A tyrosine flanked by methionines projects from a helical face of the target, a DUF4142 domain-containing protein from Massilia. From there the site runs across a hydrophobic surface to an acidic loop. All structures and binding outcomes described here are computed, not measured.

Target sequence: MLSVSLSIATAKASTPDDHYVLTAAVVQKLKAANKAIEQADLPEDTPAQEKEDDKYRVKGELPVERFILSIERRPQAKALVLKHGFTPKEFGLATYALLDASMHLTYESMASKADVAKQYAKLTKEQQANISLLRKLGPAAYASH

Starting 94-residue minibinder: MLDFLLGIVSLFNSFISKRRVKKFIKKLIKEFKDDKEIVEKLKSYLKDDDFDKEVKRKVVRGFFVLFALDYLKDKFGFDFTKEERKKIFKKYFL

Co-folded model of the target and the binder:
């Protein structure tokens, strides 16, 4: 009970993935690593792991730190991301940076230019660069076909 | 549209348990309770305790679509009607 108050002191203001810079090479490595992980048929979460992670979810979203731990706790997953040039920390940060940029592009495809510009102006320089990169690459760069 | 996001879903799908997939199915049934075709399809998955990887991918993808729509509403104020949500869900769930 005591530690909860300290940990919720609006620590949400900045997440480590807000400053992660994607490159075309990193996006390609993420695609390859994800395919390898999917093909490896790794162990699913145990009930205890699910219960622990659920404590940290915010509106269903798992913090990147918990995602990183999910890789670290699976030796086969950890080995696969390392083989593809990532530490588990870097893999998680890159994955969430890609997710964030993808969500913004989805919003961009649906909203007015004025509304998009307002949201874009609130983003970090790194986030803006990631959005520009993914816009250039297009959905095929990451699509799982 | 959502094609970028669905390419990423496999990252999260790899670790999701059958227990959690069944919870997703139940939530989807509640979401679309007025659509017999969707409900019957989803209920058929619950009858088969040993559903395969393709059923898992479909269910996780469909749930993630709704999660993404909720995210767009929460983060950007972009609200979808009940019919729009169903139409988008059907496009990706099939």
């Amino acid at each position: 009970m005591l530690s909860v108050s300290l940990s919720i002191a609006t620590a949400k203001a900045s997440t480590p993935d807000d400053h992660y810079v994607l490159t075309a090479a990193v996006v390609q490595k993420l695609k390859a690593a994800n395919k390898a992980i999917e093909q490896a048929d790794l162990p699913e979460d145990t009930p205890a792991q699910e219960k622990e992670d659920d404590k940290y979810r915010v509106k269903g979203e798992l913090p990147v730190e918990r995602f990183i731990l999910s890789i670290e706790r699976r030796p086969q997953a950890k080995a696969l991301v390392l083989k593809h040039g990532f530490t588990p920390k870097e893999f998680g940060l890159a994955t969430y940076a890609l997710l964030d940029a993808s969500m913004h592009l989805t919003y961009e495809s649906m909203a007015s230019k004025a509304d998009v510009a307002k949201q874009y102006a609130k983003l970090t320089k790194e986030q803006q660069a990631n959005i520009s990169l993914l816009r250039k690459l297009g959905p095929a760069a990451y699509a799982s076909h | 549209m959502l094609d970028f996001l669905l390419g990423i879903v496999s990252l999260f799908n790899s670790f999701i348990s059958k227990r959690r997939v069944k919870k997703f199915i139940k939530k989807l049934i509640k979401e679309f309770k007025d659509d017999k075709e969707i409900v019957e399809k989803l209920k058929s998955y619950l009858k088969d305790d040993d559903f395969d990887k393709e059923v898992k991918r479909k269910v996780v993808r469909g749930f993630f679509v709704l999660f993404a729509l909720d995210y767009l509403k929460d983060k950007f104020g972009f609200d979808f009607t009940k019919e729009e949500r169903k139409k988008i869900f059907k496009k990706y769930f099939l």

The first design carries R19V and F76L. Binder R19 forms a salt bridge with target E50 and a hydrogen bond to the D45 backbone, while F76 lies against target Y107 and Q119. For this variant, the predicted strength of binding shrinks relative to the start. L76 keeps its partners, but V19 only grazes target P47, so the lost polar bonds are a likely cause.

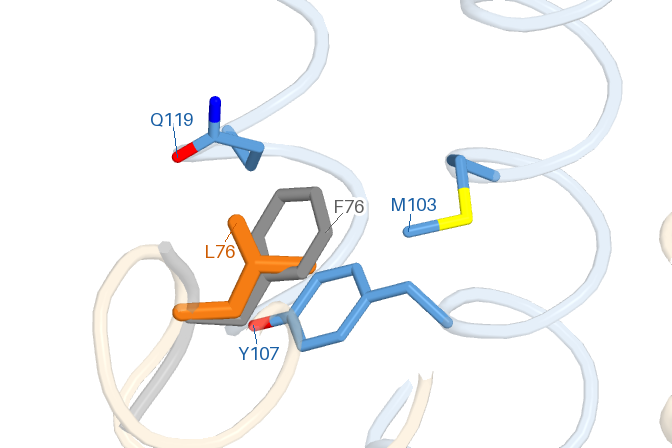
F76L is shown with the old side chain gray, the new one orange, and target M103, Y107 and Q119 blue. Dashes in these pictures mark polar contacts in a single prediction; the description keeps to bonds found in a majority of the models.

The next design pairs F76L with S17D, replacing a loop serine that hydrogen-bonds to target E50. Within the binder, these changes decrease predicted affinity. The pose shifts, and D17 sits near target D45 and E50, suggesting charge repulsion, although F76L may contribute in both designs.

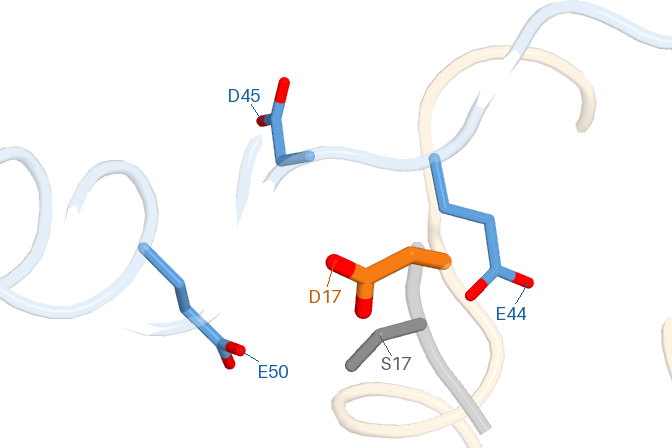
S17D is shown with target E44, D45 and E50.

R20Q and F76Y alter the same phenylalanine and an arginine that pairs with target D54 but lies near target R57. Seemingly, this variant's computed affinity is higher than that of the running best, and both mutations are kept. In a shifted pose, Y76 retains the ring's contacts and hydrogen-bonds to target H104, while Q20 meets target E50. The added bond and relief of repulsion may both help.

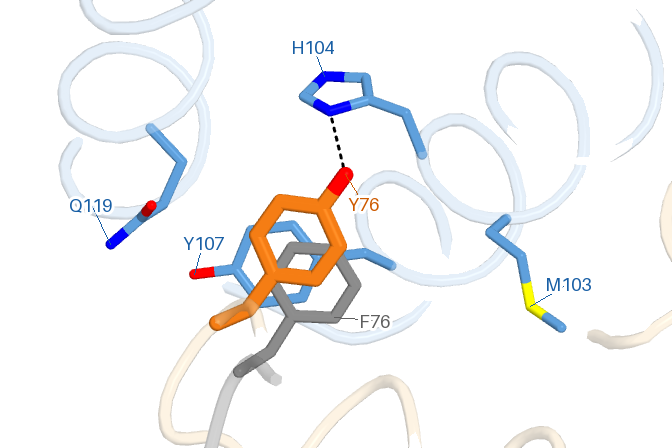
F76Y is shown with target M103, H104, Y107 and Q119.

L5R and I8V fall in the first helix, where L5 touches target M103 and I8 touches target L98, L99 and Y142. Modelled binding weakens. The pose moves, R5 turns to target P139 and Y142, and V8 reaches only L99. Both changes plausibly leave hydrophobic surface less well covered.

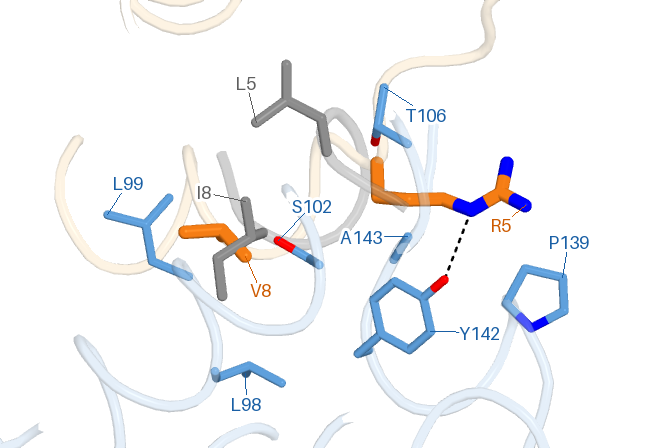
I8V and L5R are shown with target L98, L99, P139 and Y142.

Q20H and F78I replace a glutamine against target E50 and a loop phenylalanine against target Y107, M110 and A111. The changes do not appreciably alter predicted affinity and are not kept. H20 adds a hydrogen bond to target D54 while I78 retains only Y107, so a gain may offset a loss.

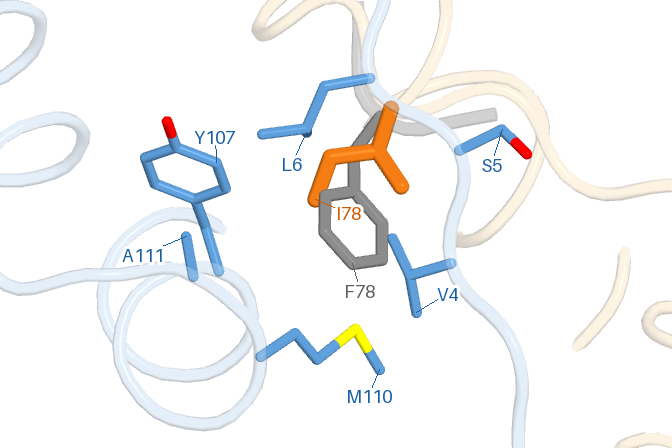
F78I is shown with target Y107, M110 and A111.

L11K and K27R change residues that contact target N34 and target L2 and S3, respectively. Computed affinity appears lower than that of the running best. Neither new side chain finds a stable partner, and lysine may be poorly suited to the helix's hydrophobic face.

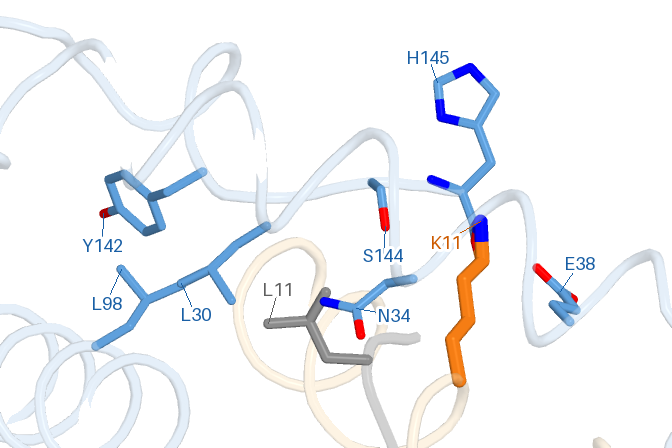
L11K is shown with target L30, N34, E38 and L98.

K18N and F78D alter a lysine whose backbone bonds to target E44 and the ring covering target Y107, M110 and A111. For this variant, the predicted strength of binding shrinks sharply. N18 preserves the backbone bond, whereas D78 loses M110 and A111 and approaches the like-charged target D115, making it the likelier cause.

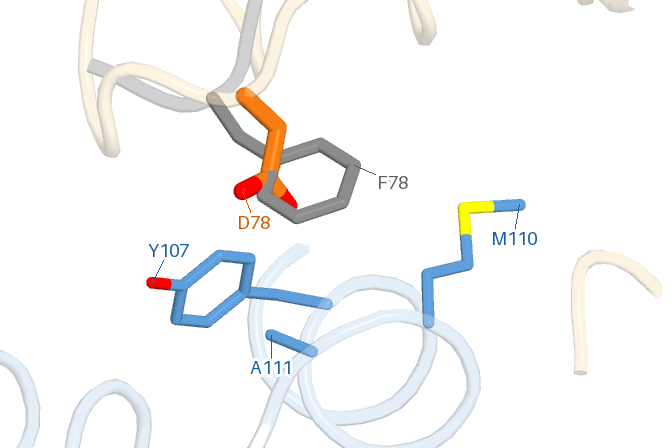
F78D is shown with target Y107, M110 and A111.

F63H and Y76N replace a ring that brushes target L2 and S3 and the tyrosine engaging target H104, Y107 and Q119. Together they decrease modelled affinity. H63 has no lasting contact, and N76 hydrogen-bonds to Y107 but loses H104 and Q119, probably because it is too short.

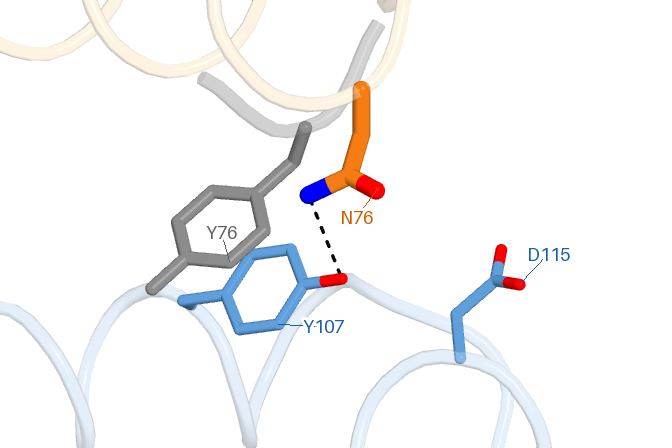
Y76N is shown with target Y107 and D115, with the old binder laid onto the new pose.

L5V shortens the leucine on target M103, and D79K reverses a loop charge that has no steady partner. Compared with the running best, this variant's predicted affinity is higher, and both mutations carry forward. V5 still touches M103 and K79 remains free, so the contacts do not explain the gain.

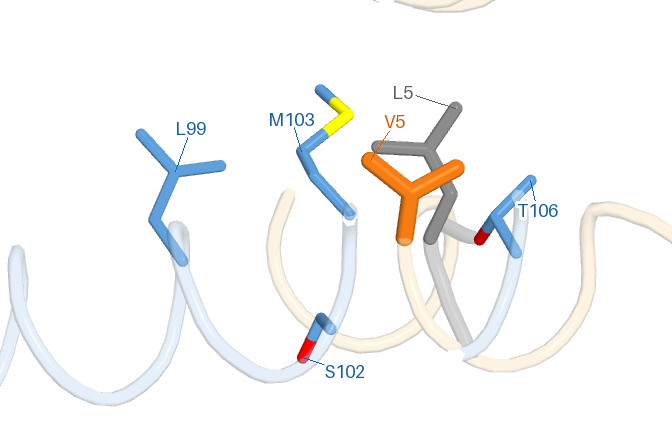
L5V is shown with target L99, S102, M103 and T106.

F12L and R57K change a ring set among target F67, T95, Y96 and L99 and an arginine resting on target H145. The computed strength of binding falls. K57 forms a salt bridge with target E38, but L12 keeps only target F67, suggesting that leucine underfills this pocket.

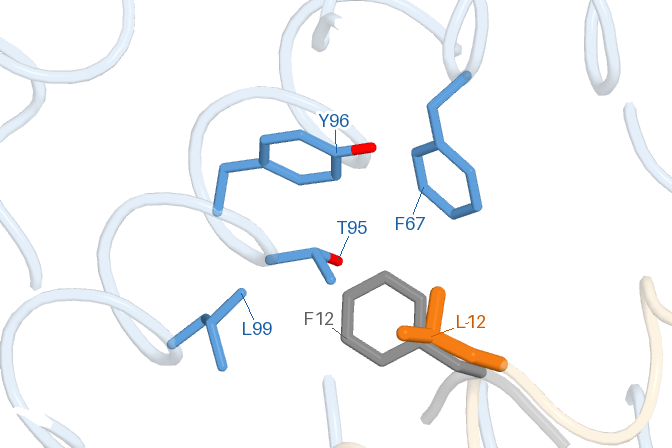
F12L is shown with target F67, T95, Y96 and L99.

In the design with F4L and G7Q, the old phenylalanine covers target S102, L105, G138 and P139, and the glycine skims target Y142 and A143. These changes leave predicted affinity about the same and are set aside. L4 contacts S102 and Y142, and Q7 rests on A143, perhaps compensating for the missing ring.

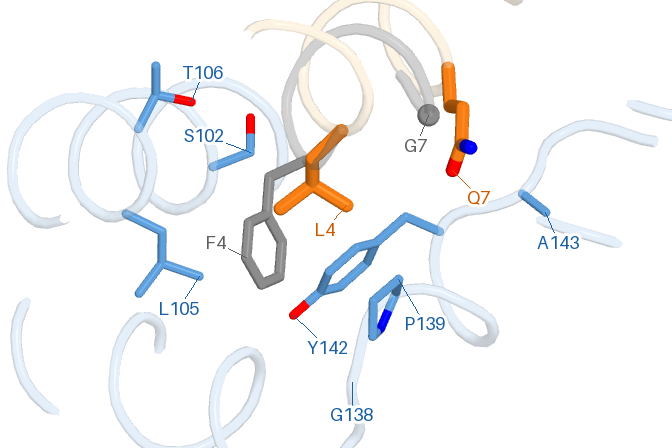
F4L and G7Q are shown with target S102, L105, P139, Y142 and A143.

F4L recurs with I8F, which replaces an isoleucine touching target L98, L99, S102 and Y142. Modelled affinity appears higher, and this design becomes the running best. F8 lies across target T95, L98 and L99, L4 meets target L105 and P139, and binder L11 gains target I37 and F91. Because F4L brings no gain alongside G7Q, fuller packing by F8 is the likelier explanation.

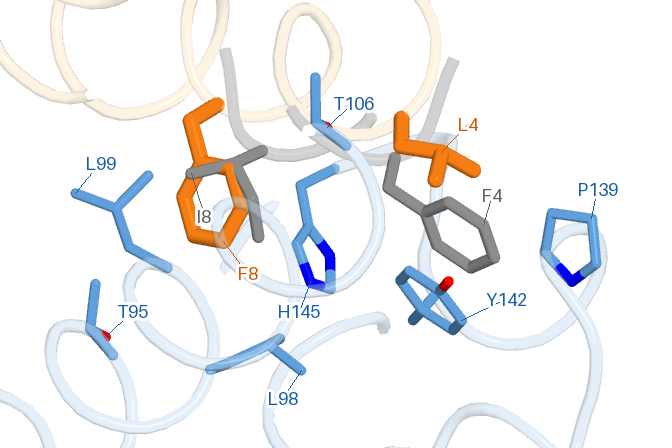
F4L and I8F are shown with target T95, L98, L99 and P139.

D3E and S10P alter residues in faint contact with target A143 and E38, respectively. The predicted strength of binding persists, and the running best stands. P10 settles against E38 and E3 has no stable contact, consistent with both positions being peripheral.

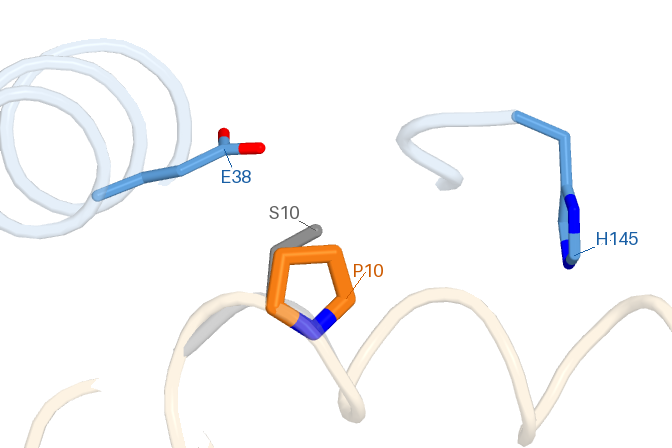
S10P is shown with target E38 and H145.

S10P is then combined with D74K, at an aspartate salt-bridged to target K59. The pair makes little difference to computed affinity and is not retained. P10 again meets target E38, and K74 pairs with target E61, apparently trading one salt bridge for another.

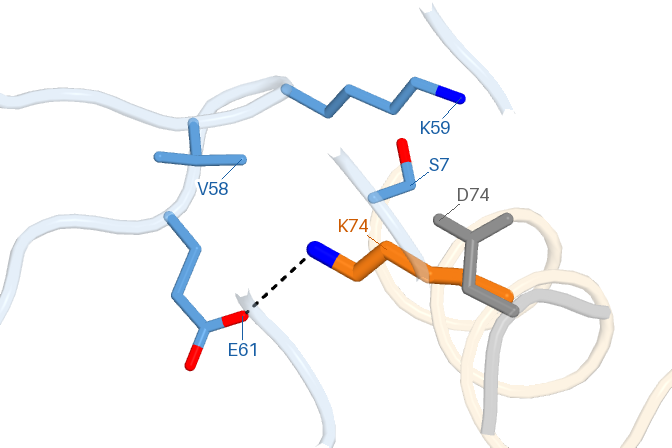
D74K is shown with target V58, K59 and E61.

K27M and K58G replace lysines that lack steady target contacts in the running best. Expected affinity is about the same, and neither mutation is kept. M27 reaches target K59 and G58 makes no contact, suggesting that these positions contribute little.

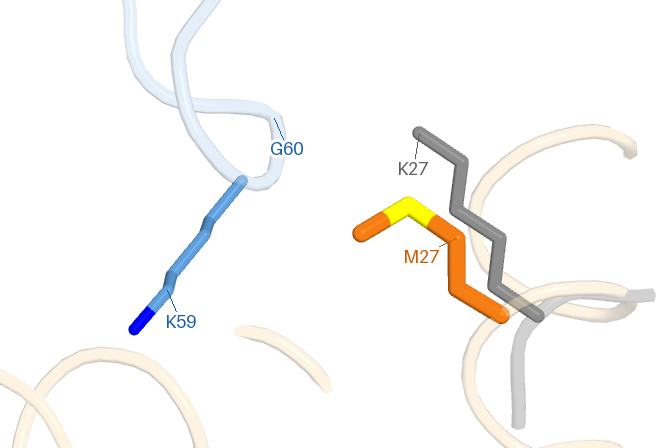
K27M is shown with target K59 and G60.

F63Q and D74K change a ring now resting on target G60 and the aspartate paired with target K59. Modelled binding strength holds, leaving the running best in place. Q63 only brushes target L2, and K74 only brushes K59 and E61, so the original contacts seem dispensable.

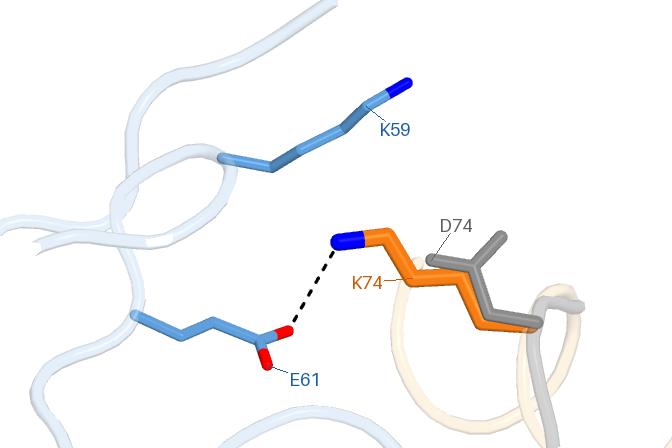
D74K is shown with target K59 and E61.

F63Q also accompanies S14A, at a serine lightly touching target I37, E38 and L42. These changes leave predicted affinity essentially unaltered and are not adopted. A14 fits against I37 while Q63 loses contact, probably both minor effects.

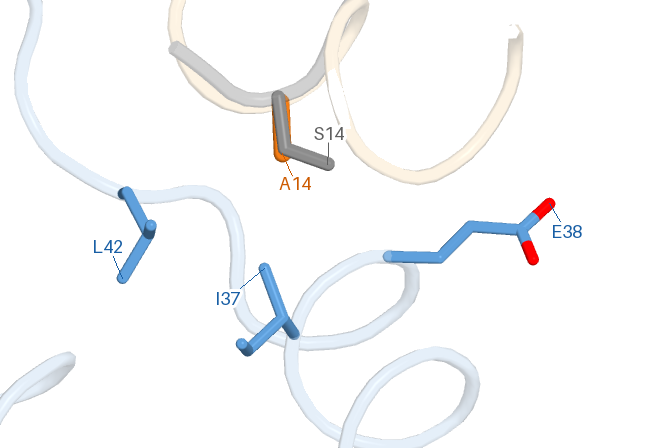
S14A is shown with target I37, E38 and L42.

S10Y and L72A replace the serine near target E38 and a leucine lying on target Y107 and M110. This variant's computed affinity is far lower than that of the running best. Y10 contacts target E38 and H145, while A72 loses M110. A hydrophobic gap is a plausible cause, though the bulky tyrosine may also disturb the fit.

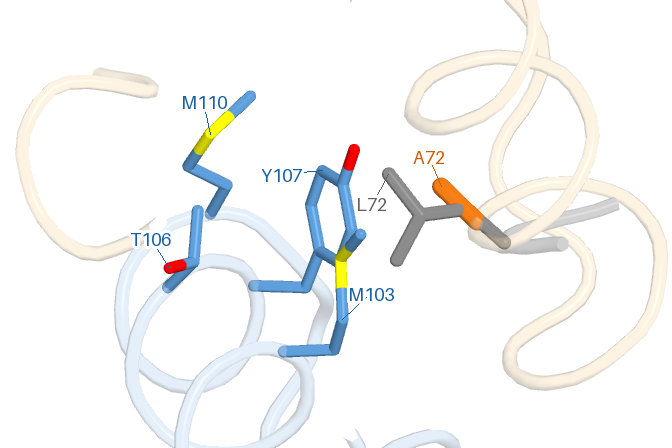
L72A is shown with target M103, T106, Y107 and M110.

The best design overall carries F4L, L5V, I8F, R20Q, F76Y and D79K. It is predicted to bind far better than the start, with a confidently modelled interface.

Its sequence is: MLDLVLGFVSLFNSFISKRQVKKFIKKLIKEFKDDKEIVEKLKSYLKDDDFDKEVKRKVVRGFFVLFALDYLKDKYGFKFTKEERKKIFKKYFL

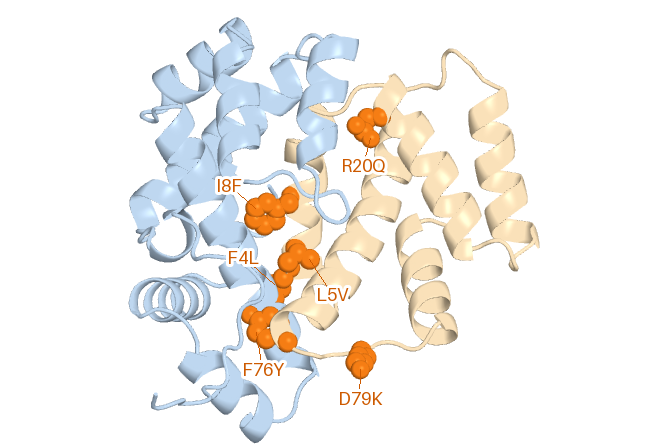
The whole final complex is shown with the target pale blue, the binder pale orange and side chains that differ from the start as orange spheres.

For this target, the predictions favor broad hydrophobic coverage edged with polar bonds, although paired mutations leave each residue's share uncertain. On the binder's first helix, they favor phenylalanines at 8 and 12 over target T95, Y96, L98 and L99, supported by aliphatic residues at 4, 5 and 11. Around target Y107 and M110, they favor leucine at 72, a large hydrophobic residue at 78, and a tyrosine at 76 that can bond to target H104. Near the acidic loop, they favor serine at 17, arginine at 19 and a neutral polar residue at 20. Binder positions 3, 14, 58, 63 and 74 appear tolerant. The predictions disfavor acidic residues at 17 or 78, positive charges at 5 or 11, and smaller side chains at 8, 12, 19, 72 or 76.